# A minibinder against a Clostridium botulinum acetyltransferase

The target was an acetyltransferase from Clostridium botulinum: MIQNGKEINVCTTRKTGLSDRKGVEIKEGDEIKYTPDIYNILDNAETYIYKVHYGIGTFDSGNYQYVGFYLEDEDGNTDGNSSILFETDLIEIIKRS

The starting design was a minibinder of 90 residues: MELTEEQKEKVLKYLVREYLRKAVGEVMKESGEIYTFSQPEELVEKAKKKLKKYYPEILDEEDFITKELLEKQAEEEVEKLLEGMKKMLQ

In silico complex, binder last:
Amino acid sequence: MIQNGKEINVCTTRKTGLSDRKGVEIKEGDEIKYTPDIYNILDNAETYIYKVHYGIGTFDSGNYQYVGFYLEDEDGNTDGNSSILFETDLIEIIKRS
Amino acid sequence: MELTEEQKEKVLKYLVREYLRKAVGEVMKESGEIYTFSQPEELVEKAKKKLKKYYPEILDEEDFITKELLEKQAEEEVEKLLEGMKKMLQ
């Protein structure tokens, strides 16, 4: 029995097929920590936190769309982040839901 | 201030990734619709061609970057992108 909007996300288990820096496979629903490659060259060390989603991703302020995995930052912005998933050596899963 | 060899590798990888990301976006823009990754080889080949148009800009970013280093790094990043997209489709 499915009510509208209730059956979804009982199991958010789409696997990206990509593994974080520790070899753990990244999945829909994970929170990841990303540290940009040139971190050691810049005066400011920045680490970014994202939540992994699947659906319609966007970039360029929403002007372009694709179907696939996309990332939500701490402010709720989902635009322009998804290529970070290919930098898996700079990613660490910090929370699995 | 002189960059270490490790720092040079990180700078080059970062620059190639940034321009490759830009190139991928431009390929998707040309489609004009919601893009799907049903044929990652076609997308990656088009992005690789657009990335090469950015080589003069990348070469100008740092003196240590040679065309040989850039082409090697670009090939590595393009292959990584293609492999990642194929894994995501399975």

All structures and outcomes here were computed rather than measured, so real binding may differ.

In the starting model, binder helix 1 ran from an acidic patch on the target (D37, E87 and D89), past target S83, to the aromatic rings of target F59 and Y64. In the loop that followed, binder Y35 made backbone hydrogen bonds with Q65 and V67 of a target strand. Binder helix 3 rested on a hydrophobic surface formed by target L18, F69 and F86. Each mutant was made from the best design so far, called the baseline, and compared with it.

## The acidic patch and the paired strand

The first mutation, K13→E, reversed the charge of a helix 1 lysine that formed salt bridges with target D37 and D89. It tended to worsen predicted binding and was not kept. The mutant could not be placed reliably on the target. The likely reason was electrostatic: a carboxylate facing these aspartates would turn attraction into repulsion.

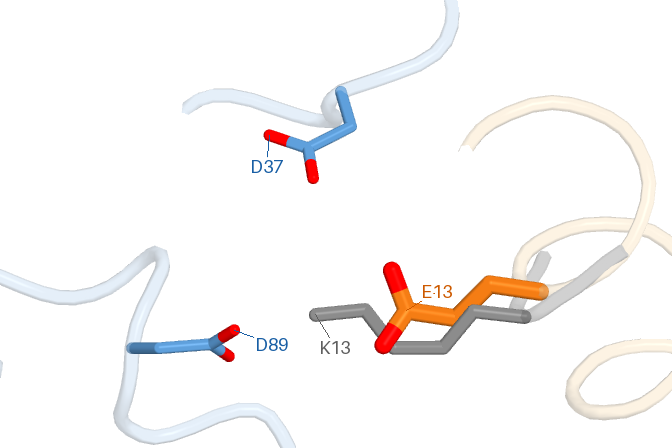
K13→E beside target D37 and D89, with the old side chain in gray, the new one in orange and target residues in blue. These views use one predicted model apiece and draw its polar contacts as dashes; the description keeps to bonds found in a majority of the models.

Binder I34, in the loop after helix 1, lay against target Q65 and Y66. With I34→P in place, the target was predicted to be engaged about as well as by the baseline, which stayed unchanged. Proline touched the same residues, suggesting that in this design its nonpolar ring could stand in for isoleucine.

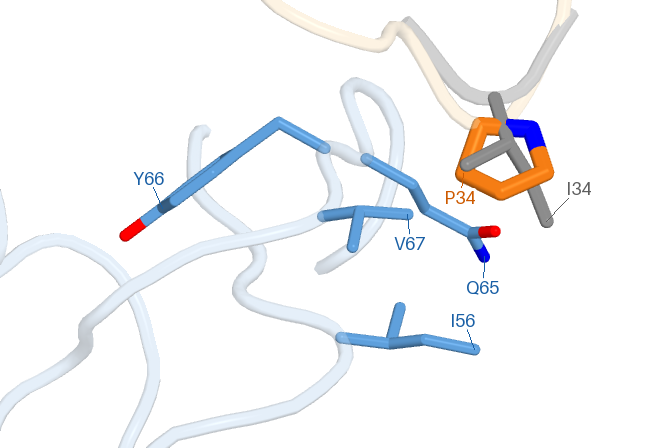
I34→P near target I56, Q65, Y66 and V67.

R17→Y replaced a helix 1 arginine that leaned on target E87 and formed salt bridges with E87 and D89. The mutation seemed to hurt modelled binding, so arginine stayed. No dependable bound arrangement emerged. Tyrosine can pack and donate a hydrogen bond, but it lacks the positive charge that these acidic residues probably favored.

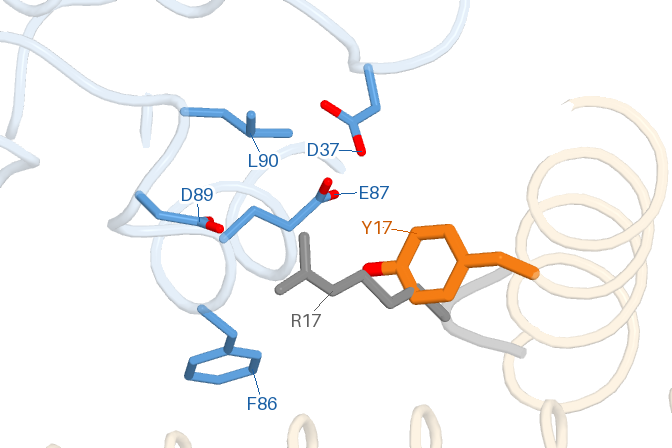
R17→Y among target D37, F86, E87, D89 and L90.

## Target F59, the loop and the rim

Farther along helix 1, M28→I altered a residue resting on target F59. This mutant's predicted binding far outperformed that of the starting design, and it became the baseline. I28 still met F59, and binder K29 now reached that ring too, while binder T36 lost its contact with target V67. Isoleucine is branched and less flexible than methionine, so it may have seated this end of the helix more snugly.

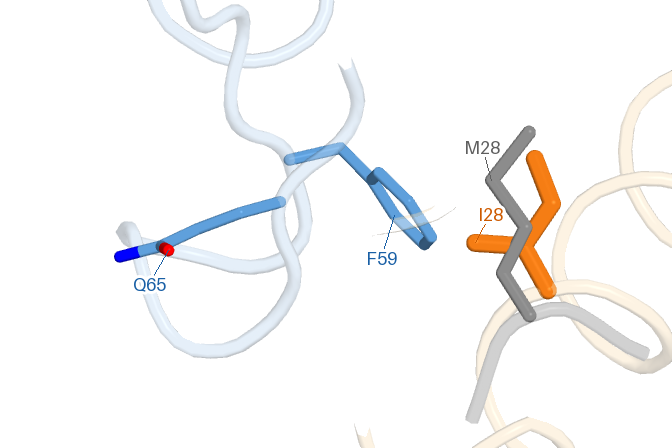
M28→I beside target F59 and Q65.

I34→P was then made on the new baseline, again replacing the isoleucine that touched target Q65 and Y66. Here it greatly worsened predicted binding and was dropped. The model found no convincing placement for the mutant. Proline restricts the backbone, and perhaps the fit adopted with I28 left the loop less able to accommodate it. A mutation tolerated in one design had proved costly in a close relative.

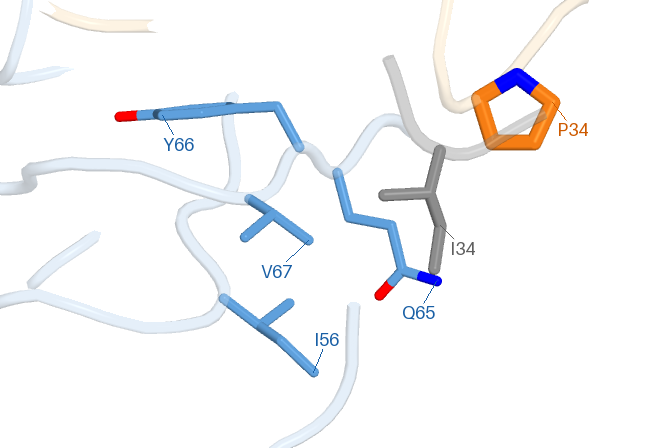
I34→P with target I56, Q65, Y66 and V67.

The next mutant combined E42→K in helix 2, E62→R in a loop and G84→L in helix 3. Binder E42 had no lasting target contact, E62 only grazed target Y39, and G84 brushed target L18 and F86. With all three in place, the target was predicted to be engaged less well than by the baseline, and the set was discarded. L84 settled against L18 and F86, whereas K42 and R62 found no steady partner. The added hydrophobic contact did not explain the decline, and no single mutation could be blamed.

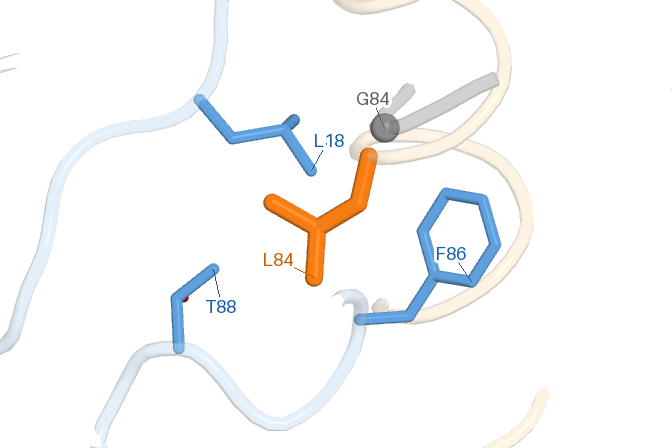
G84→L near target L18, F86 and T88.

I34→Q put a polar amide where the loop isoleucine had rested on target Q65 and Y66. It seemed to hurt computed binding severely, and I34 was retained. The mutant's position on the target was uncertain. A compact nonpolar side chain may have helped steady the neighboring backbone pairing of binder Y35 in a way that flexible glutamine could not.

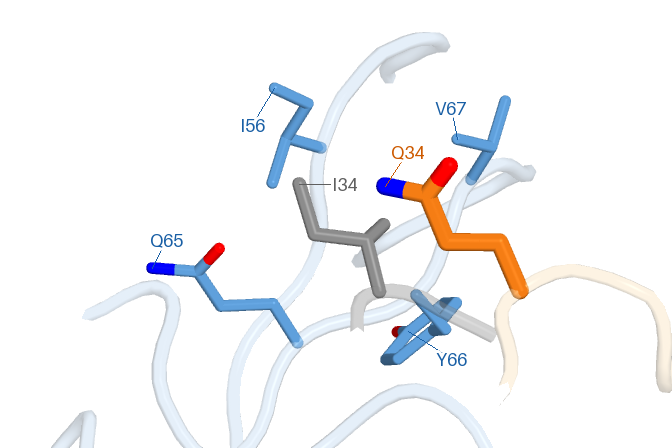
I34→Q, laid onto the earlier design's pose, near target I56, Q65, Y66 and V67.

K13→E, I28→M and K86→L came together. Binder K13 had paired with target D37 and D89, I28 had lain on target F59, and K86 in helix 3 had no regular contact. This mutant's predicted binding fell far below the baseline's, and it was set aside. It gave no trustworthy complex. The charge reversal and methionine at position 28 had each been unfavorable in single comparisons, so they probably contributed, while the effect of K86→L remained unknown.

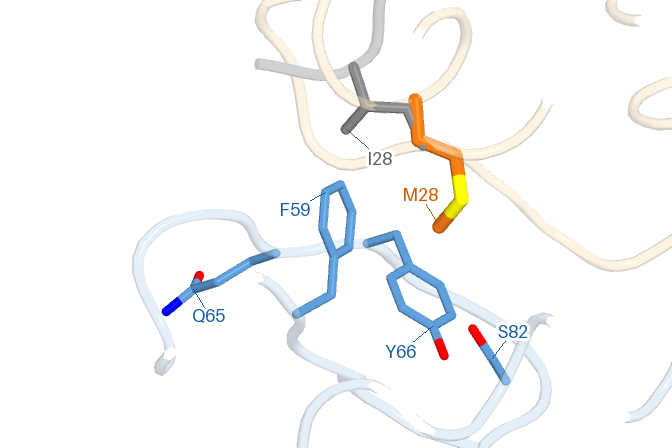
I28→M among target F59, Q65, Y66 and S82.

## Helix 1 across target S83 and F59

R21→Y changed a helix 1 arginine that touched and hydrogen bonded to target S83 and formed a salt bridge with target E87. It tended to leave predicted binding alone, so the baseline stood. Y21 lay against S83 without the hydrogen bond or the salt bridge. Packing by the broad ring may have offset the lost polar interactions.

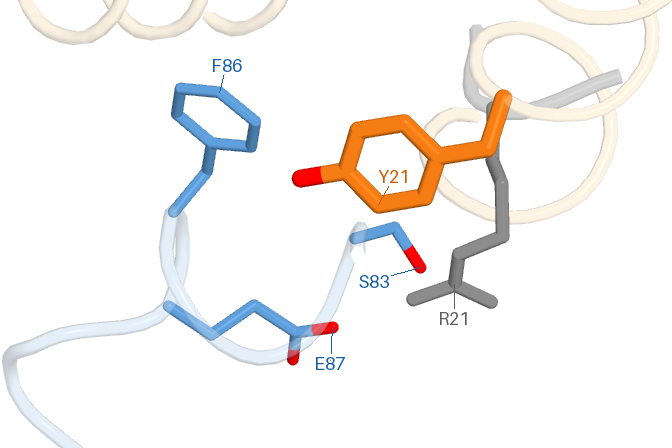
R21→Y beside target S83, F86 and E87.

I28→N replaced the binder isoleucine on target F59 with a polar residue of similar size. With asparagine in place, the target was predicted to be engaged far less well, and I28 stayed. The model could not settle on a bound position. An amide pressed against a phenyl ring gives up hydrogen bonds to water for little return, which probably made it a poor match.

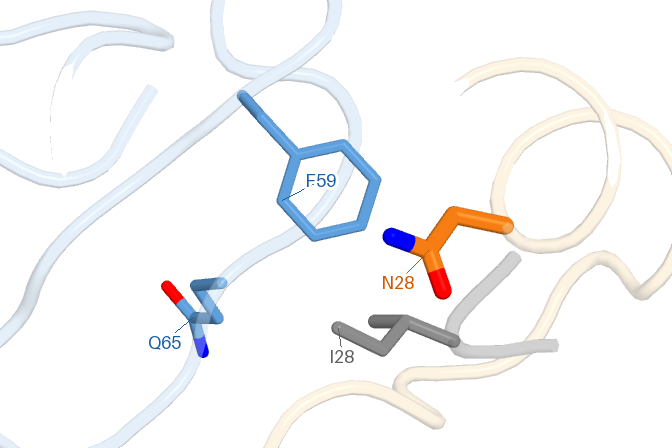
I28→N beside target F59 and Q65.

Another mutant joined R21→Y with E18→K in helix 1 and Q73→M in helix 3. Of the old residues, only R21 had steady target contacts, with S83 and E87. The combination seemed to help modelled binding, and all three mutations entered the baseline. Y21 now spread across target S83, F86 and E87, while K18 and M73 made no persistent contact. The wider packing may have helped, as may the added positive charge near an acidic target. Since R21→Y alone had been neutral, the gain appeared to need at least one of its companions.

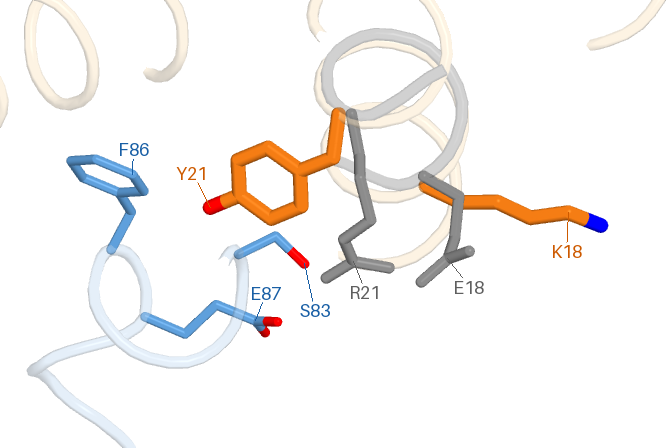
R21→Y and E18→K with target S83, F86 and E87.

## The margins and the middle of the interface

E62→R was next made alone, at a binder loop position that had no stable target contact in this baseline. The mutant outperformed the baseline in predicted binding and replaced it. R62 had no stable contact either, so direct interactions did not explain the gain. Exchanging a negative charge for a positive one may have improved longer-range attraction to the acidic target. The same mutation had been part of an earlier losing trio, showing how little a combined result could say about each member.

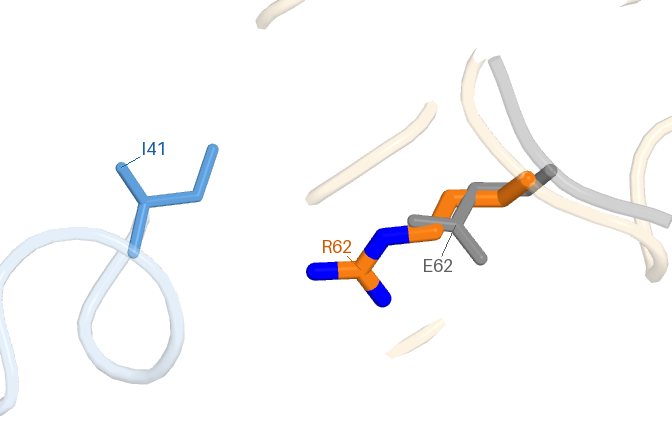
E62→R with target I41.

R62→I then exchanged that arginine, which held no target residue, for an uncharged, branched side chain. It tended to worsen computed binding, and R62 was kept. Isoleucine likewise found no lasting partner. The result fitted the idea that positive charge helped from a distance, although an effect on the loop's shape was also possible.

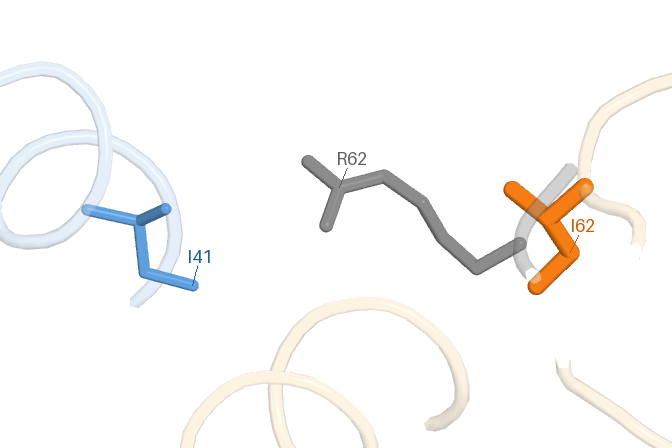
R62→I with target I41.

Y21→N, K29→F and R62→V were introduced together. Binder Y21 had covered target S83, F86 and E87, and R62 had no steady contact. K29, in helix 1, had lain along target F59, D60 and Y64, forming a salt bridge with D60. With these mutations in place, predicted engagement was far poorer than the baseline's, and none was kept. N21 touched only S83, with which it formed a hydrogen bond, F29 touched only Y64, and V62 gained no partner. Lost packing and lost positive charge were both plausible causes, but their shares could not be separated.

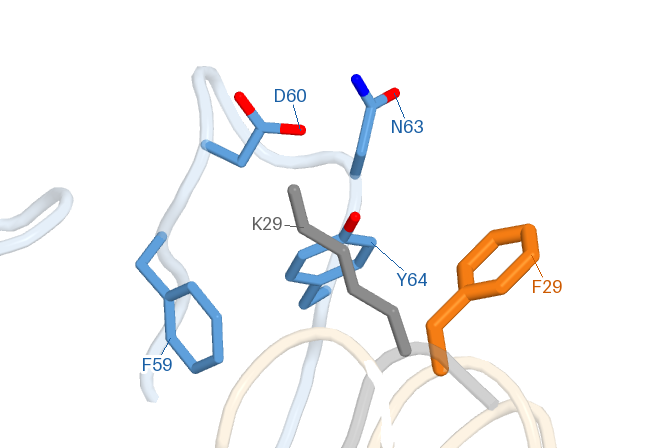
K29→F among target F59, D60, N63 and Y64.

E33→Q removed the charge from a binder loop residue that just skimmed target Q65. It seemed not to matter for predicted binding, and the baseline kept E33. Glutamine made the same glancing contact, so the position was probably too peripheral for this conservative change to register.

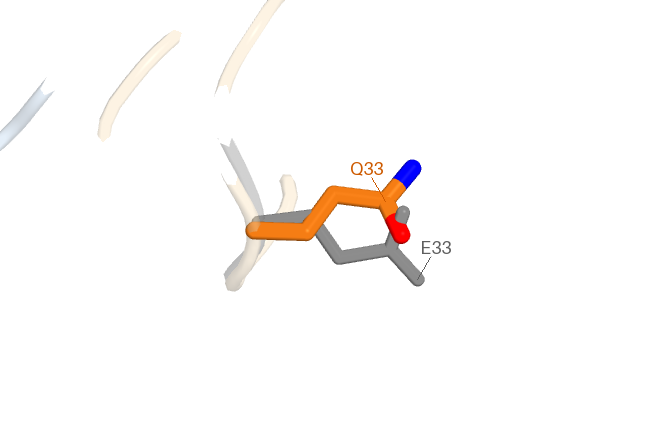
E33→Q, with no target residue close enough to be drawn.

Y21→I replaced the helix 1 ring that spanned target S83, F86 and E87. This mutant's predicted binding underperformed the baseline by a wide margin, and tyrosine stayed. I21 reached only S83, although binder K10 gained a contact with target I41. Tyrosine and arginine both extend farther than isoleucine and have polar ends, so reach or polarity probably mattered more here than hydrophobicity alone.

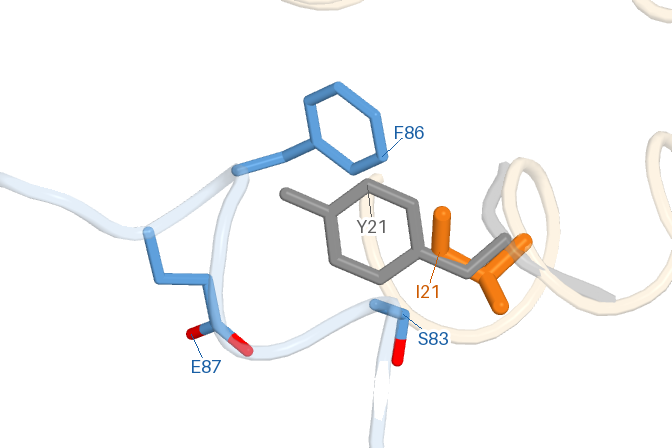
Y21→I beside target S83, F86 and E87.

## The whole interface

The best design carried E18→K, R21→Y, M28→I, E62→R and Q73→M, and had this sequence: MELTEEQKEKVLKYLVRKYLYKAVGEVIKESGEIYTFSQPEELVEKAKKKLKKYYPEILDERDFITKELLEKMAEEEVEKLLEGMKKMLQ

It was predicted to bind far better than the starting design, and its interface was modelled with confidence.

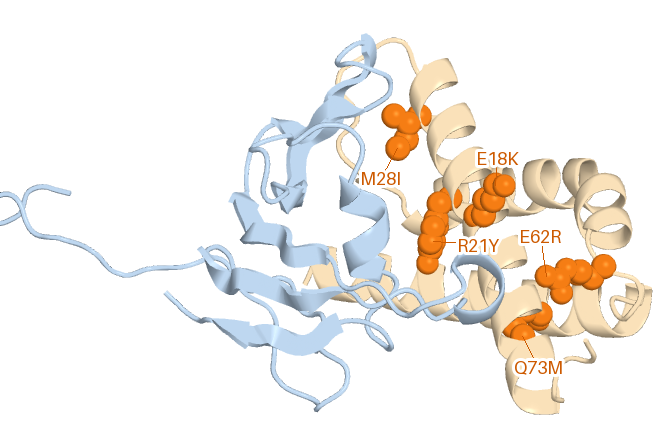
The final complex, with the target in pale blue, the binder in pale orange and the side chains that differ from the start as orange spheres.

The predictions favored a binder that met the target's acidic patch with long, positive side chains at positions 13 and 17. Against target F59, they preferred isoleucine at position 28 to methionine or asparagine. Position 21 suited a far-reaching residue, with tyrosine matching arginine on its own and covering target S83, F86 and E87 in the best design. Away from direct contact, arginine at position 62 fared better than glutamate or isoleucine.

Isoleucine was the dependable choice at binder position 34, next to the backbone pairing of Y35 with the target strand. Binder K29 bridged to target D60, and binder L81, M85 and M88 covered the hydrophobic surface around target F86, although none of these was changed alone. The predictions argued against glutamate at position 13, tyrosine at 17, isoleucine at 21, a polar amide at 28 or 34, and proline at 34 once I28 was present.